Student: The target is the bacterial sulfurtransferase complex subunit TusB: MTMANLYLIDRPFADSALGLLKQDGDAEVVLIQDGVYLGNGASLGKAKRVYAVKRDVERRGLGGFVGKSVQLIDYPELVDILFANKVLNFA

The starting nanobody, numbered sequentially along its chain, is: QVQLVESGGGLVQAGGSLRLSCAASGYTSNFFLAGWFRQAPGKEREGVAAMSDSLGLILYADSVKGRFTISRDKGKNTVYLQMDSLKPEDTATYYCAARASSPGSPQYAQWGQGTQVTVSS

Predicted complex (target, then binder):
Amino acid sequence: MTMANLYLIDRPFADSALGLLKQDGDAEVVLIQDGVYLGNGASLGKAKRVYAVKRDVERRGLGGFVGKSVQLIDYPELVDILFANKVLNFA
Amino acid sequence: QVQLVESGGGLVQAGGSLRLSCAASGYTSNFFLAGWFRQAPGKEREGVAAMSDSLGLILYADSVKGRFTISRDKGKNTVYLQMDSLKPEDTATYYCAARASSPGSPQYAQWGQGTQVTVSS
């Protein structure tokens, strides 16, 4: 697989992203801001990798809510990921 | 076709200042994320500074904190790097990178071709 799509998701466009994720078995996902409410994993299909911004999770009190497979990242790591990948922006 | 064009590089004595500019042609929307990177010969490219109004973030590499300032001109899709108190170790090719605020389309970040900064002792 040469290039997976990375879906950057916040709440305003989340429904559009979720529709596409069901068709994309190689997808990677980054949840930001209110998008972190999707972090229980049920609606994200078979995404190969799910990140959530740690501060967005903590500010919403979701520390125990996100799935165990969701990797929490800080802002420097978010910036690196966004510059290194093919991104579909739903934020 | 979107292009990023860096300018403002050059030769400067240690302790001096330069201001780099990065202008986008073909962009019709604001930058979602913009950043400056640098690469010296024989080294990996490293992040220098990044900003996003949408994410509420401004970041600097530890090696440049307090000396470099990233900023942008609202409405003109131009990003700046003010570099003060320059050191010989800041010598590198500096690259601008940016992502537009275009929802729903798969895109890589756009990268400029680079501008040389040389700091003499």

Tutor: All structures here, and all judgments of whether binding rises, falls or holds, are computed rather than measured.

Student: Does Gln107Tyr + Tyr108Gln weaken the binder's hold on the target?

Tutor: No, the predicted hold is unaffected. In CDR3, residue 107 keeps its hydrogen bond to target Val87, which uses only backbone atoms. Gln108 gives up the tyrosine's contacts with target Met3, Asn85 and Lys86, while binder Arg99 gains one with target Phe83. The starting design remains our template.

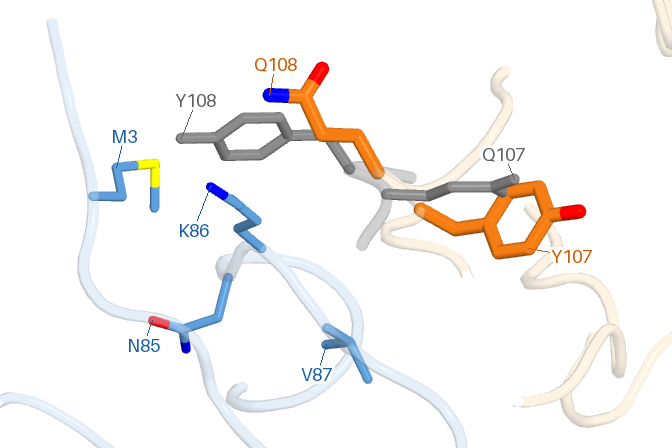
Gln107Tyr + Tyr108Gln by target Met3, Asn85, Lys86 and Val87, with old side chains gray, new ones orange and target residues blue. The close-ups each come from a single predicted structure, whose polar contacts are dashed; the text goes by what most predictions agree on, which may be fewer bonds.

Student: How does Ala50Val + Leu59Ile + Ala97Arg affect binding?

Tutor: Negatively, most likely: no reliable complex is predicted. In the template's CDR2, Ala50 grazes target Val79 and Leu59 lies against target Tyr75, Pro76 and Val79. Ala97 in CDR3 meets target Phe83. A long, charged arginine may suit that greasy spot poorly, though any of the three could be responsible.

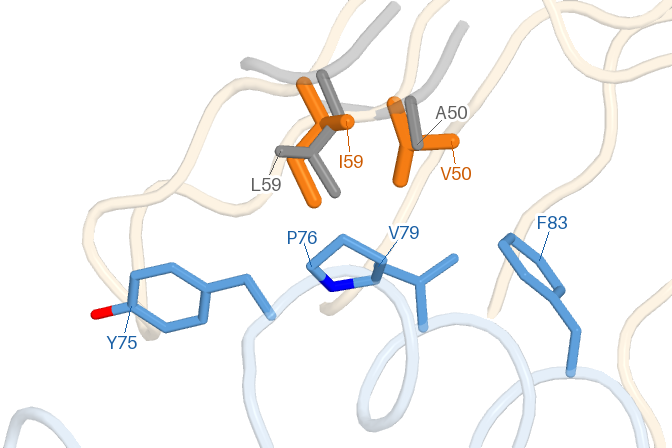
Leu59Ile and Ala50Val near target Tyr75, Pro76, Val79 and Phe83.

Student: Does Gly35Phe + Gly104Leu help or harm?

Tutor: It is predicted to harm, leaving no convincing pose. Gly35 in CDR1 just brushes target Phe83, and Gly104 in CDR3 has no lasting contact. The new side chains may lack room or restrict backbone shapes that glycine allows.

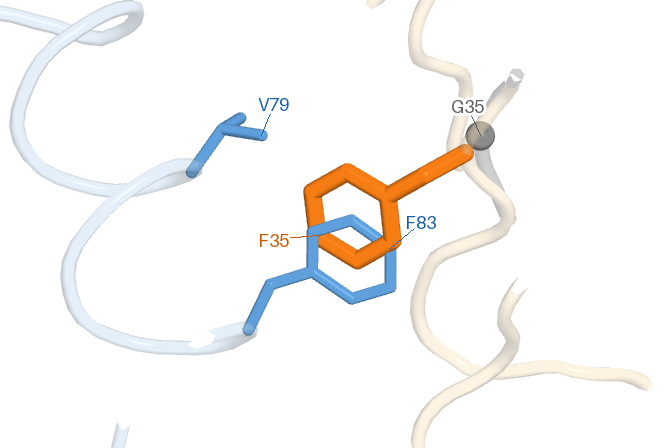
Gly35Phe, laid onto the template's pose, near target Val79 and Phe83.

Student: After Gly35Arg + Ala98Glu, is binding more or less avid?

Tutor: Less avid, by prediction, with no dependable pose. Both original residues, in CDR1 and CDR3, lightly touch target Phe83. Large, charged groups are plausibly hard to accommodate beside that nonpolar ring.

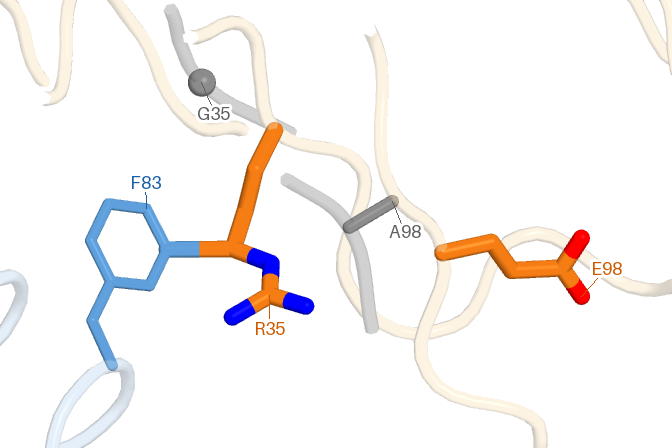
Gly35Arg + Ala98Glu beside target Phe83.

Student: Would Arg99Glu + Pro103Ser bind less well than the template?

Tutor: Yes, it is expected to, and its placement is uncertain. In CDR3, Arg99 hydrogen-bonds to the backbone of target Leu82 and rests on target Val87, while Pro103 has no steady partner. Glutamate may sit badly among those hydrocarbons, or losing proline may loosen the loop.

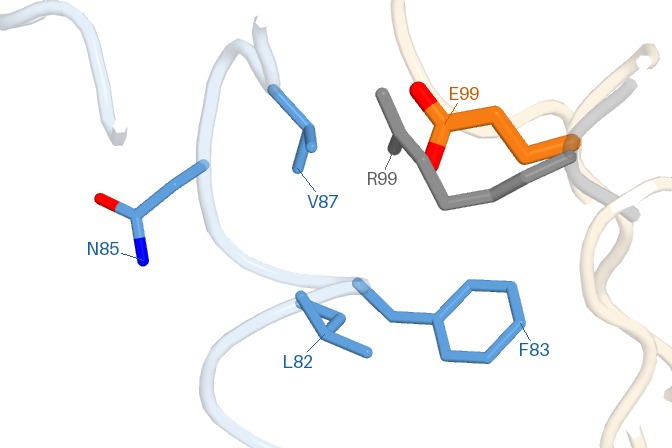
Arg99Glu near target Leu82, Phe83, Asn85 and Val87.

Student: What does Leu59Met + Ala98Ile + Arg99Tyr do to the interaction?

Tutor: Nothing notable; the modelled interaction holds. Tyr99 keeps arginine's hydrogen bond and Val87 contact, and adds packing on target Leu82 and Phe83, so a positive charge seems unnecessary there. Ile98 still only skims Phe83. Met59 keeps target Pro76 and Val79 but loses Tyr75, and binder Tyr108 loses target Asn85. Gains and losses may cancel.

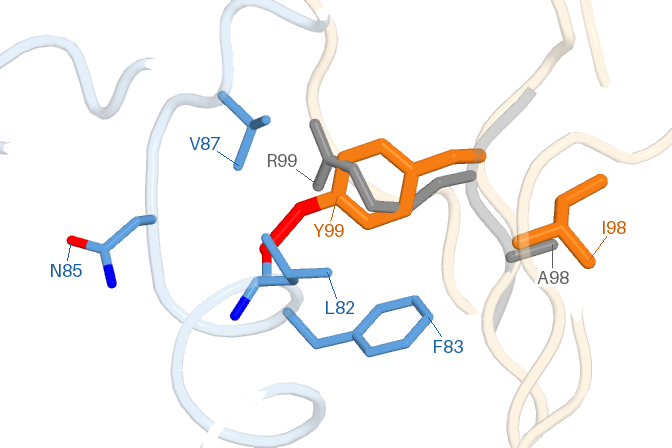
Arg99Tyr and Ala98Ile near target Leu82, Phe83, Asn85 and Val87.

Student: Does Phe32Asn + Leu59Phe reduce the hold?

Tutor: No, the computed hold is about the same. In CDR1, Asn32 loses phenylalanine's contact with target Leu8 and only grazes target Asn89. Binder Leu55 now reaches Leu8, perhaps compensating, and binder Leu57 gains target Leu78. Phe59 covers the same three target residues as leucine did.

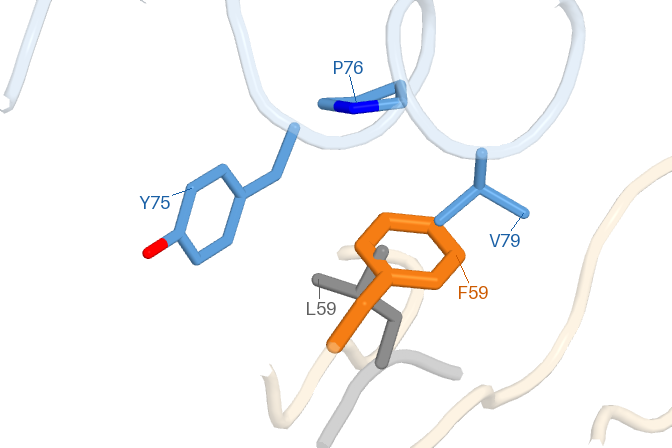
Leu59Phe against target Tyr75, Pro76 and Val79.

Student: How would you describe the impact of Ser54Glu + Leu55Arg + Gln107Ile?

Tutor: Probably negative, with no trustworthy pose predicted. In CDR2, Ser54 brushes target Gln33, and Leu55 brushes target Ile32, Gln33 and Leu82. Two charges may be unwelcome at this partly hydrophobic edge, but Ile107, at the backbone link to target Val87, could also contribute.

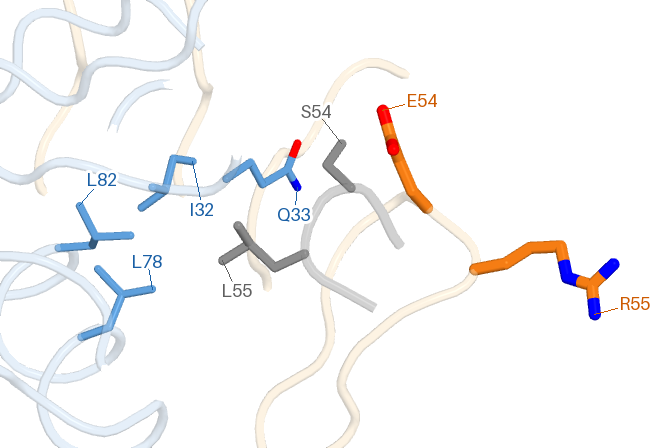
Leu55Arg and Ser54Glu, laid onto the template's pose, near target Ile32, Gln33, Leu78 and Leu82.

Student: Tell me plainly whether Phe32Leu + Ser102Arg helps or harms.

Tutor: Neither, the prediction says. Leu32 covers target Leu8 as phenylalanine did, so that contact needs no ring. In CDR3, Ser102 has no stable contact, and arginine there merely grazes target Asn89.

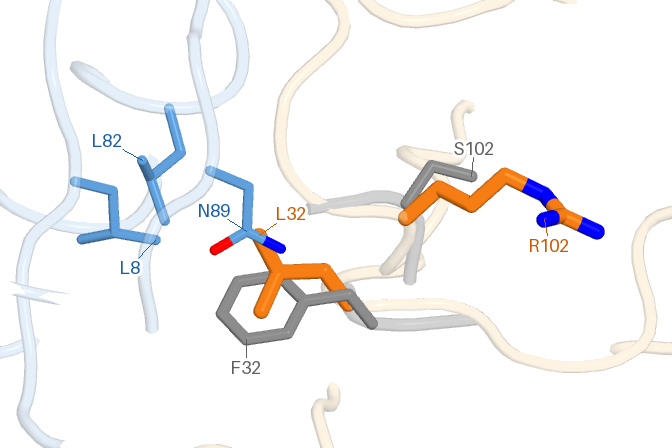
Phe32Leu + Ser102Arg near target Leu8, Leu82 and Asn89.

Student: Does Phe32Val + Pro103Gly bind more or less avidly?

Tutor: Less avidly, it seems, as no credible complex is predicted. Valine may fall short of target Leu8, yet the Asn32 mutant tolerates losing that contact. Pro103 has no steady contact to lose, so added flexibility from glycine is a possible but unproven cause.

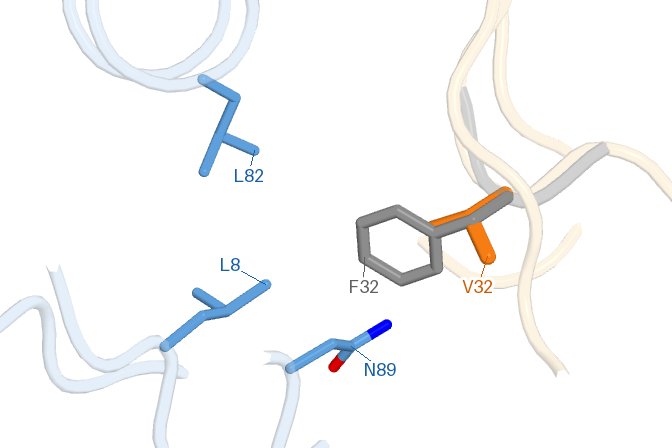
Phe32Val, laid onto the template's pose, near target Leu8, Leu82 and Asn89.

Student: Would Leu33Gly + Pro106Gly bind less well than the template?

Tutor: Yes, less well by prediction, and without a settled pose. Leu33 in CDR1 presses on target Leu82 and Phe83, and Pro106 in CDR3 on target Lys86 and Leu88. Glycines remove both packing surfaces and make the loops more flexible, which probably explains it.

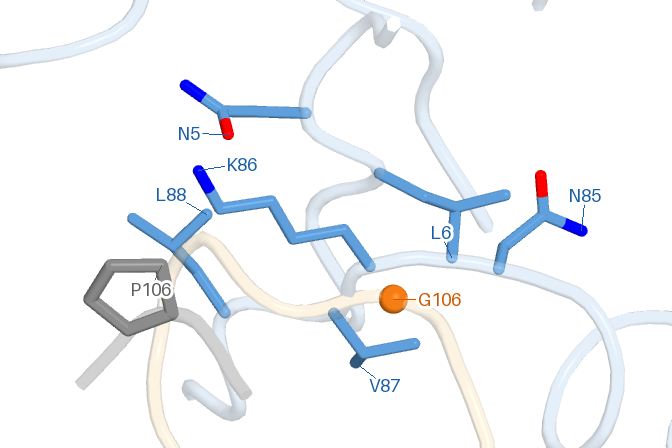
Pro106Gly, laid onto the template's pose, near target Asn5, Leu6 and Asn85 through Leu88.

Student: Say what Arg99Ile + Pro103Ile does to the interaction.

Tutor: It tightens the predicted interaction greatly. Ile99 trades arginine's hydrogen bond and Val87 contact for packing on target Leu82 and Phe83. Ile103 reaches target Phe13, where proline had no steady partner, though binder Tyr108 loses target Asn85. Burying more nonpolar surface is the likely benefit, but I cannot divide the credit between the replacements. This mutant becomes the template.

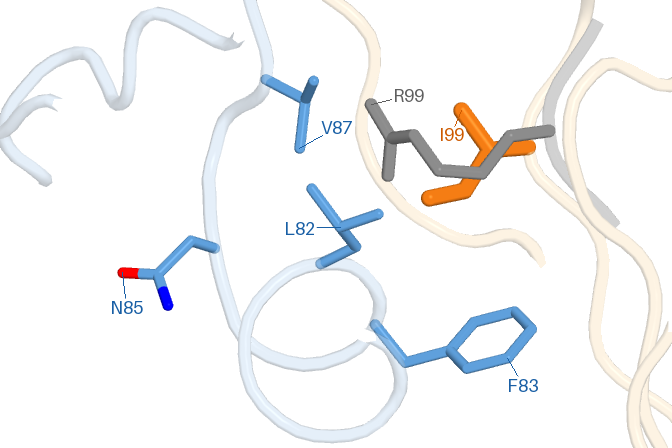
Arg99Ile near target Leu82, Phe83, Asn85 and Val87.

Student: Does Pro106Ile + Ala109Leu weaken the hold?

Tutor: Yes, the expected hold is reduced. In CDR3, Ile106 keeps target Leu88 but loses Lys86, and Leu109 meets target Phe83 as alanine did. Binder Phe32 gains target Ile32, binder Ile99 gains target Val87, and the backbone of binder Ala100 hydrogen-bonds to target Asn89. The contacts therefore don't readily explain the decline; proline's stiffness may matter.

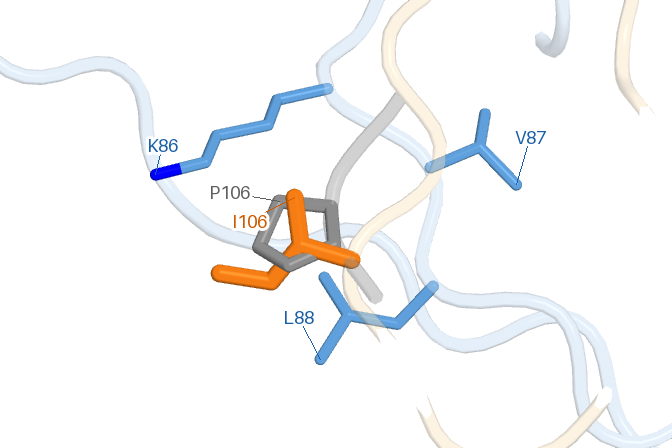
Pro106Ile by target Lys86, Val87 and Leu88.

Student: What is the impact of Phe32Leu + Tyr108Leu?

Tutor: Positive, in the prediction. Leu32 retains the template's contacts with target Leu8 and Asn89, Leu108 retains target Met3 and Lys86, and binder Leu57 gains target Val79. The smaller leucines may fit more comfortably, though so little change in contacts leaves the cause unclear. Both carry forward into the template.

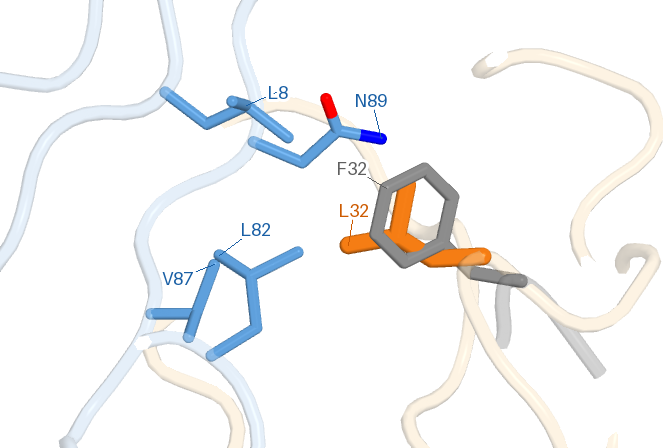
Phe32Leu near target Leu8, Leu82, Val87 and Asn89.

Student: Does Ile103Leu + Gln107Trp + Leu108Ser help or harm?

Tutor: It harms predicted binding severely. Leu103 keeps target Phe13 but swaps Asn89 for Phe90, and Trp107 preserves the backbone bond to target Val87. Ser108 only skims target Met3, Asn85 and Lys86, losing leucine's packing. However, the Gln108 mutant loses that packing without penalty on the starting template, so serine may not be the whole explanation.

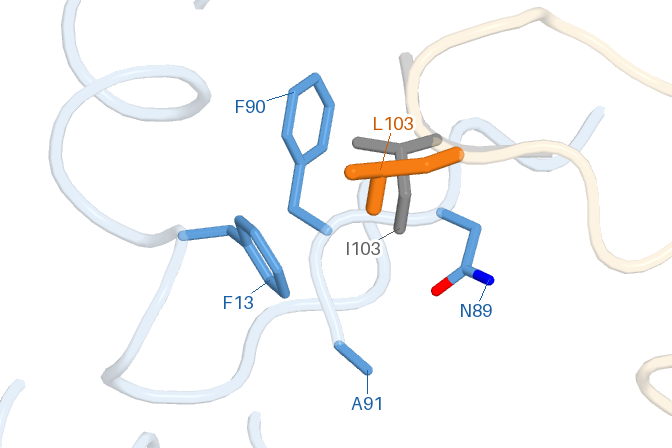
Ile103Leu near target Phe13, Asn89, Phe90 and Ala91.

Student: After Leu33Trp + Ser105Leu + Pro106Leu, is binding more or less avid?

Tutor: Much less avid, as modelled. Trp33 keeps target Val79, Leu82 and Phe83, Leu106 keeps target Lys86 and Leu88, and CDR3's Leu105 stays peripheral. Binder Leu55 gains target Ile32 and binder Trp111 gains target Phe83, but binder Leu57 and Leu59 lose target Val79 and Pro76, respectively. Bulky tryptophan may displace CDR2 from that helix, and the missing proline may add to the cost.

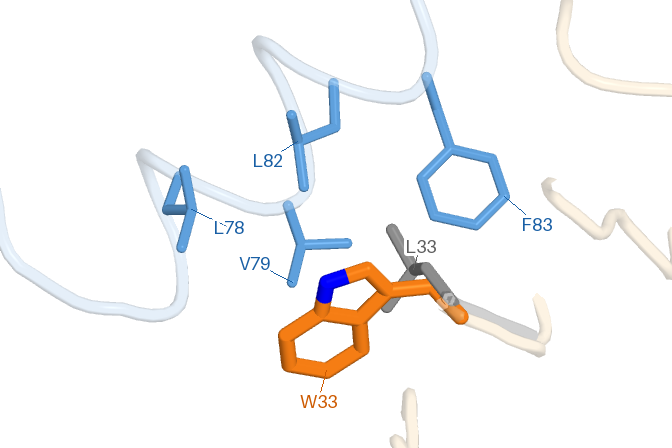
Leu33Trp against target Leu78, Val79, Leu82 and Phe83.

Student: Would Ala50Leu + Ser102Gly bind less well than the template?

Tutor: Yes, far less well by prediction, with no reliable pose. Binder Ala50 now sits against target Val79, so leucine may crowd it, as valine may in the earlier mutant. Binder Ser102 only brushes target Asn89, but glycine could slacken CDR3.

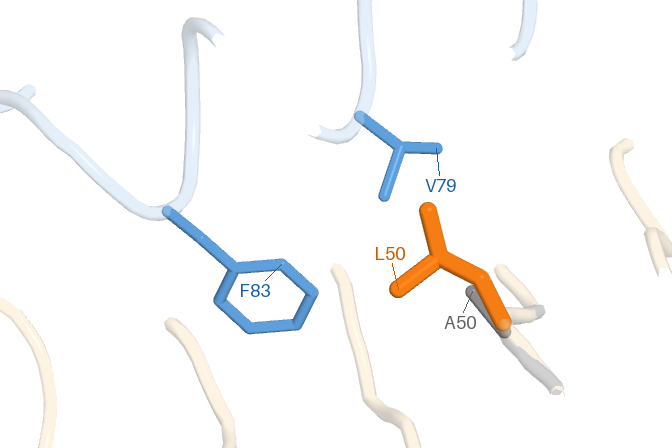
Ala50Leu, laid onto the template's pose, near target Val79 and Phe83.

Student: What does Ala34Val + Ser54Thr + Ser105Leu do to the interaction?

Tutor: It tightens the computed interaction, and this mutant becomes the template. Like their predecessors, Val34 in CDR1 grazes target Phe83, Thr54 grazes target Gln33, and Leu105 grazes target Val87 and Leu88, so the contacts don't explain the gain. It does suggest that Leu105 is not the main problem in the Trp33 mutant.

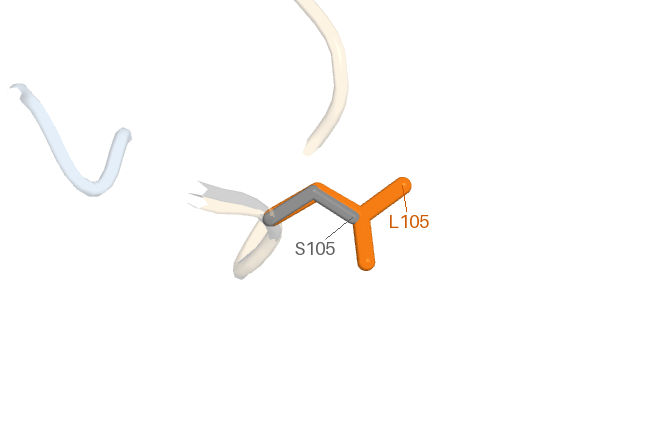
Ser105Leu, with no target residue close enough to be drawn.

Student: Which design is best overall?

Tutor: That last mutant, which has a confidently modelled interface and is predicted to bind far better than the start. It carries Phe32Leu + Ala34Val + Ser54Thr + Arg99Ile + Pro103Ile + Ser105Leu + Tyr108Leu: QVQLVESGGGLVQAGGSLRLSCAASGYTSNFLLVGWFRQAPGKEREGVAAMSDTLGLILYADSVKGRFTISRDKGKNTVYLQMDSLKPEDTATYYCAAIASSIGLPQLAQWGQGTQVTVSS

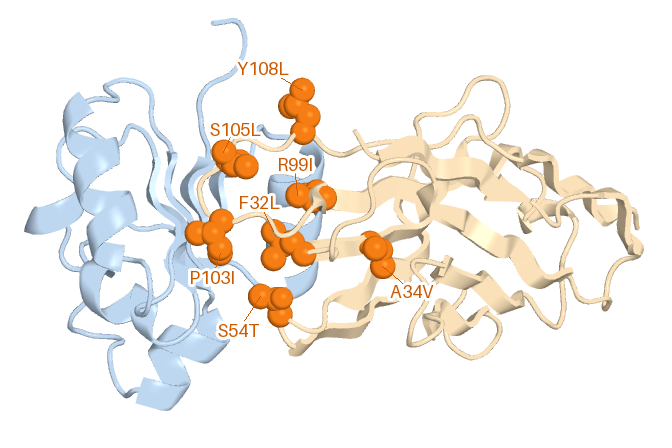
The final complex, with the target pale blue, the binder pale orange and side chains that differ from the start as orange spheres.

Student: What does this target want from a binder?

Tutor: The predictions favor nonpolar side chains of modest size against its helical patch. Target Leu82 and Phe83 take binder Leu33 and Ile99, with framework Phe37, Ala97 and Ala109 also around Phe83. Target Tyr75, Pro76 and Val79 are covered by binder Leu57, Leu59 and a small Ala50; position 59 also tolerates methionine or phenylalanine.

Along the target's final strand, they favor hydrogen bonds from the binder's backbone: Gln107 to target Val87, and Ser101 and Gly104 to target Asn89. Around these, binder Pro106 rests on target Lys86 and Leu88, Ile103 on target Phe13, Leu108 on target Met3 and Lys86, and Leu32 on target Leu8.

They disfavor new charges near target Phe83, bulk at binder positions 33, 35 and 50, new loop glycines and replacing Pro106. Each warning comes from combined replacements, so it is an inference about the individual position.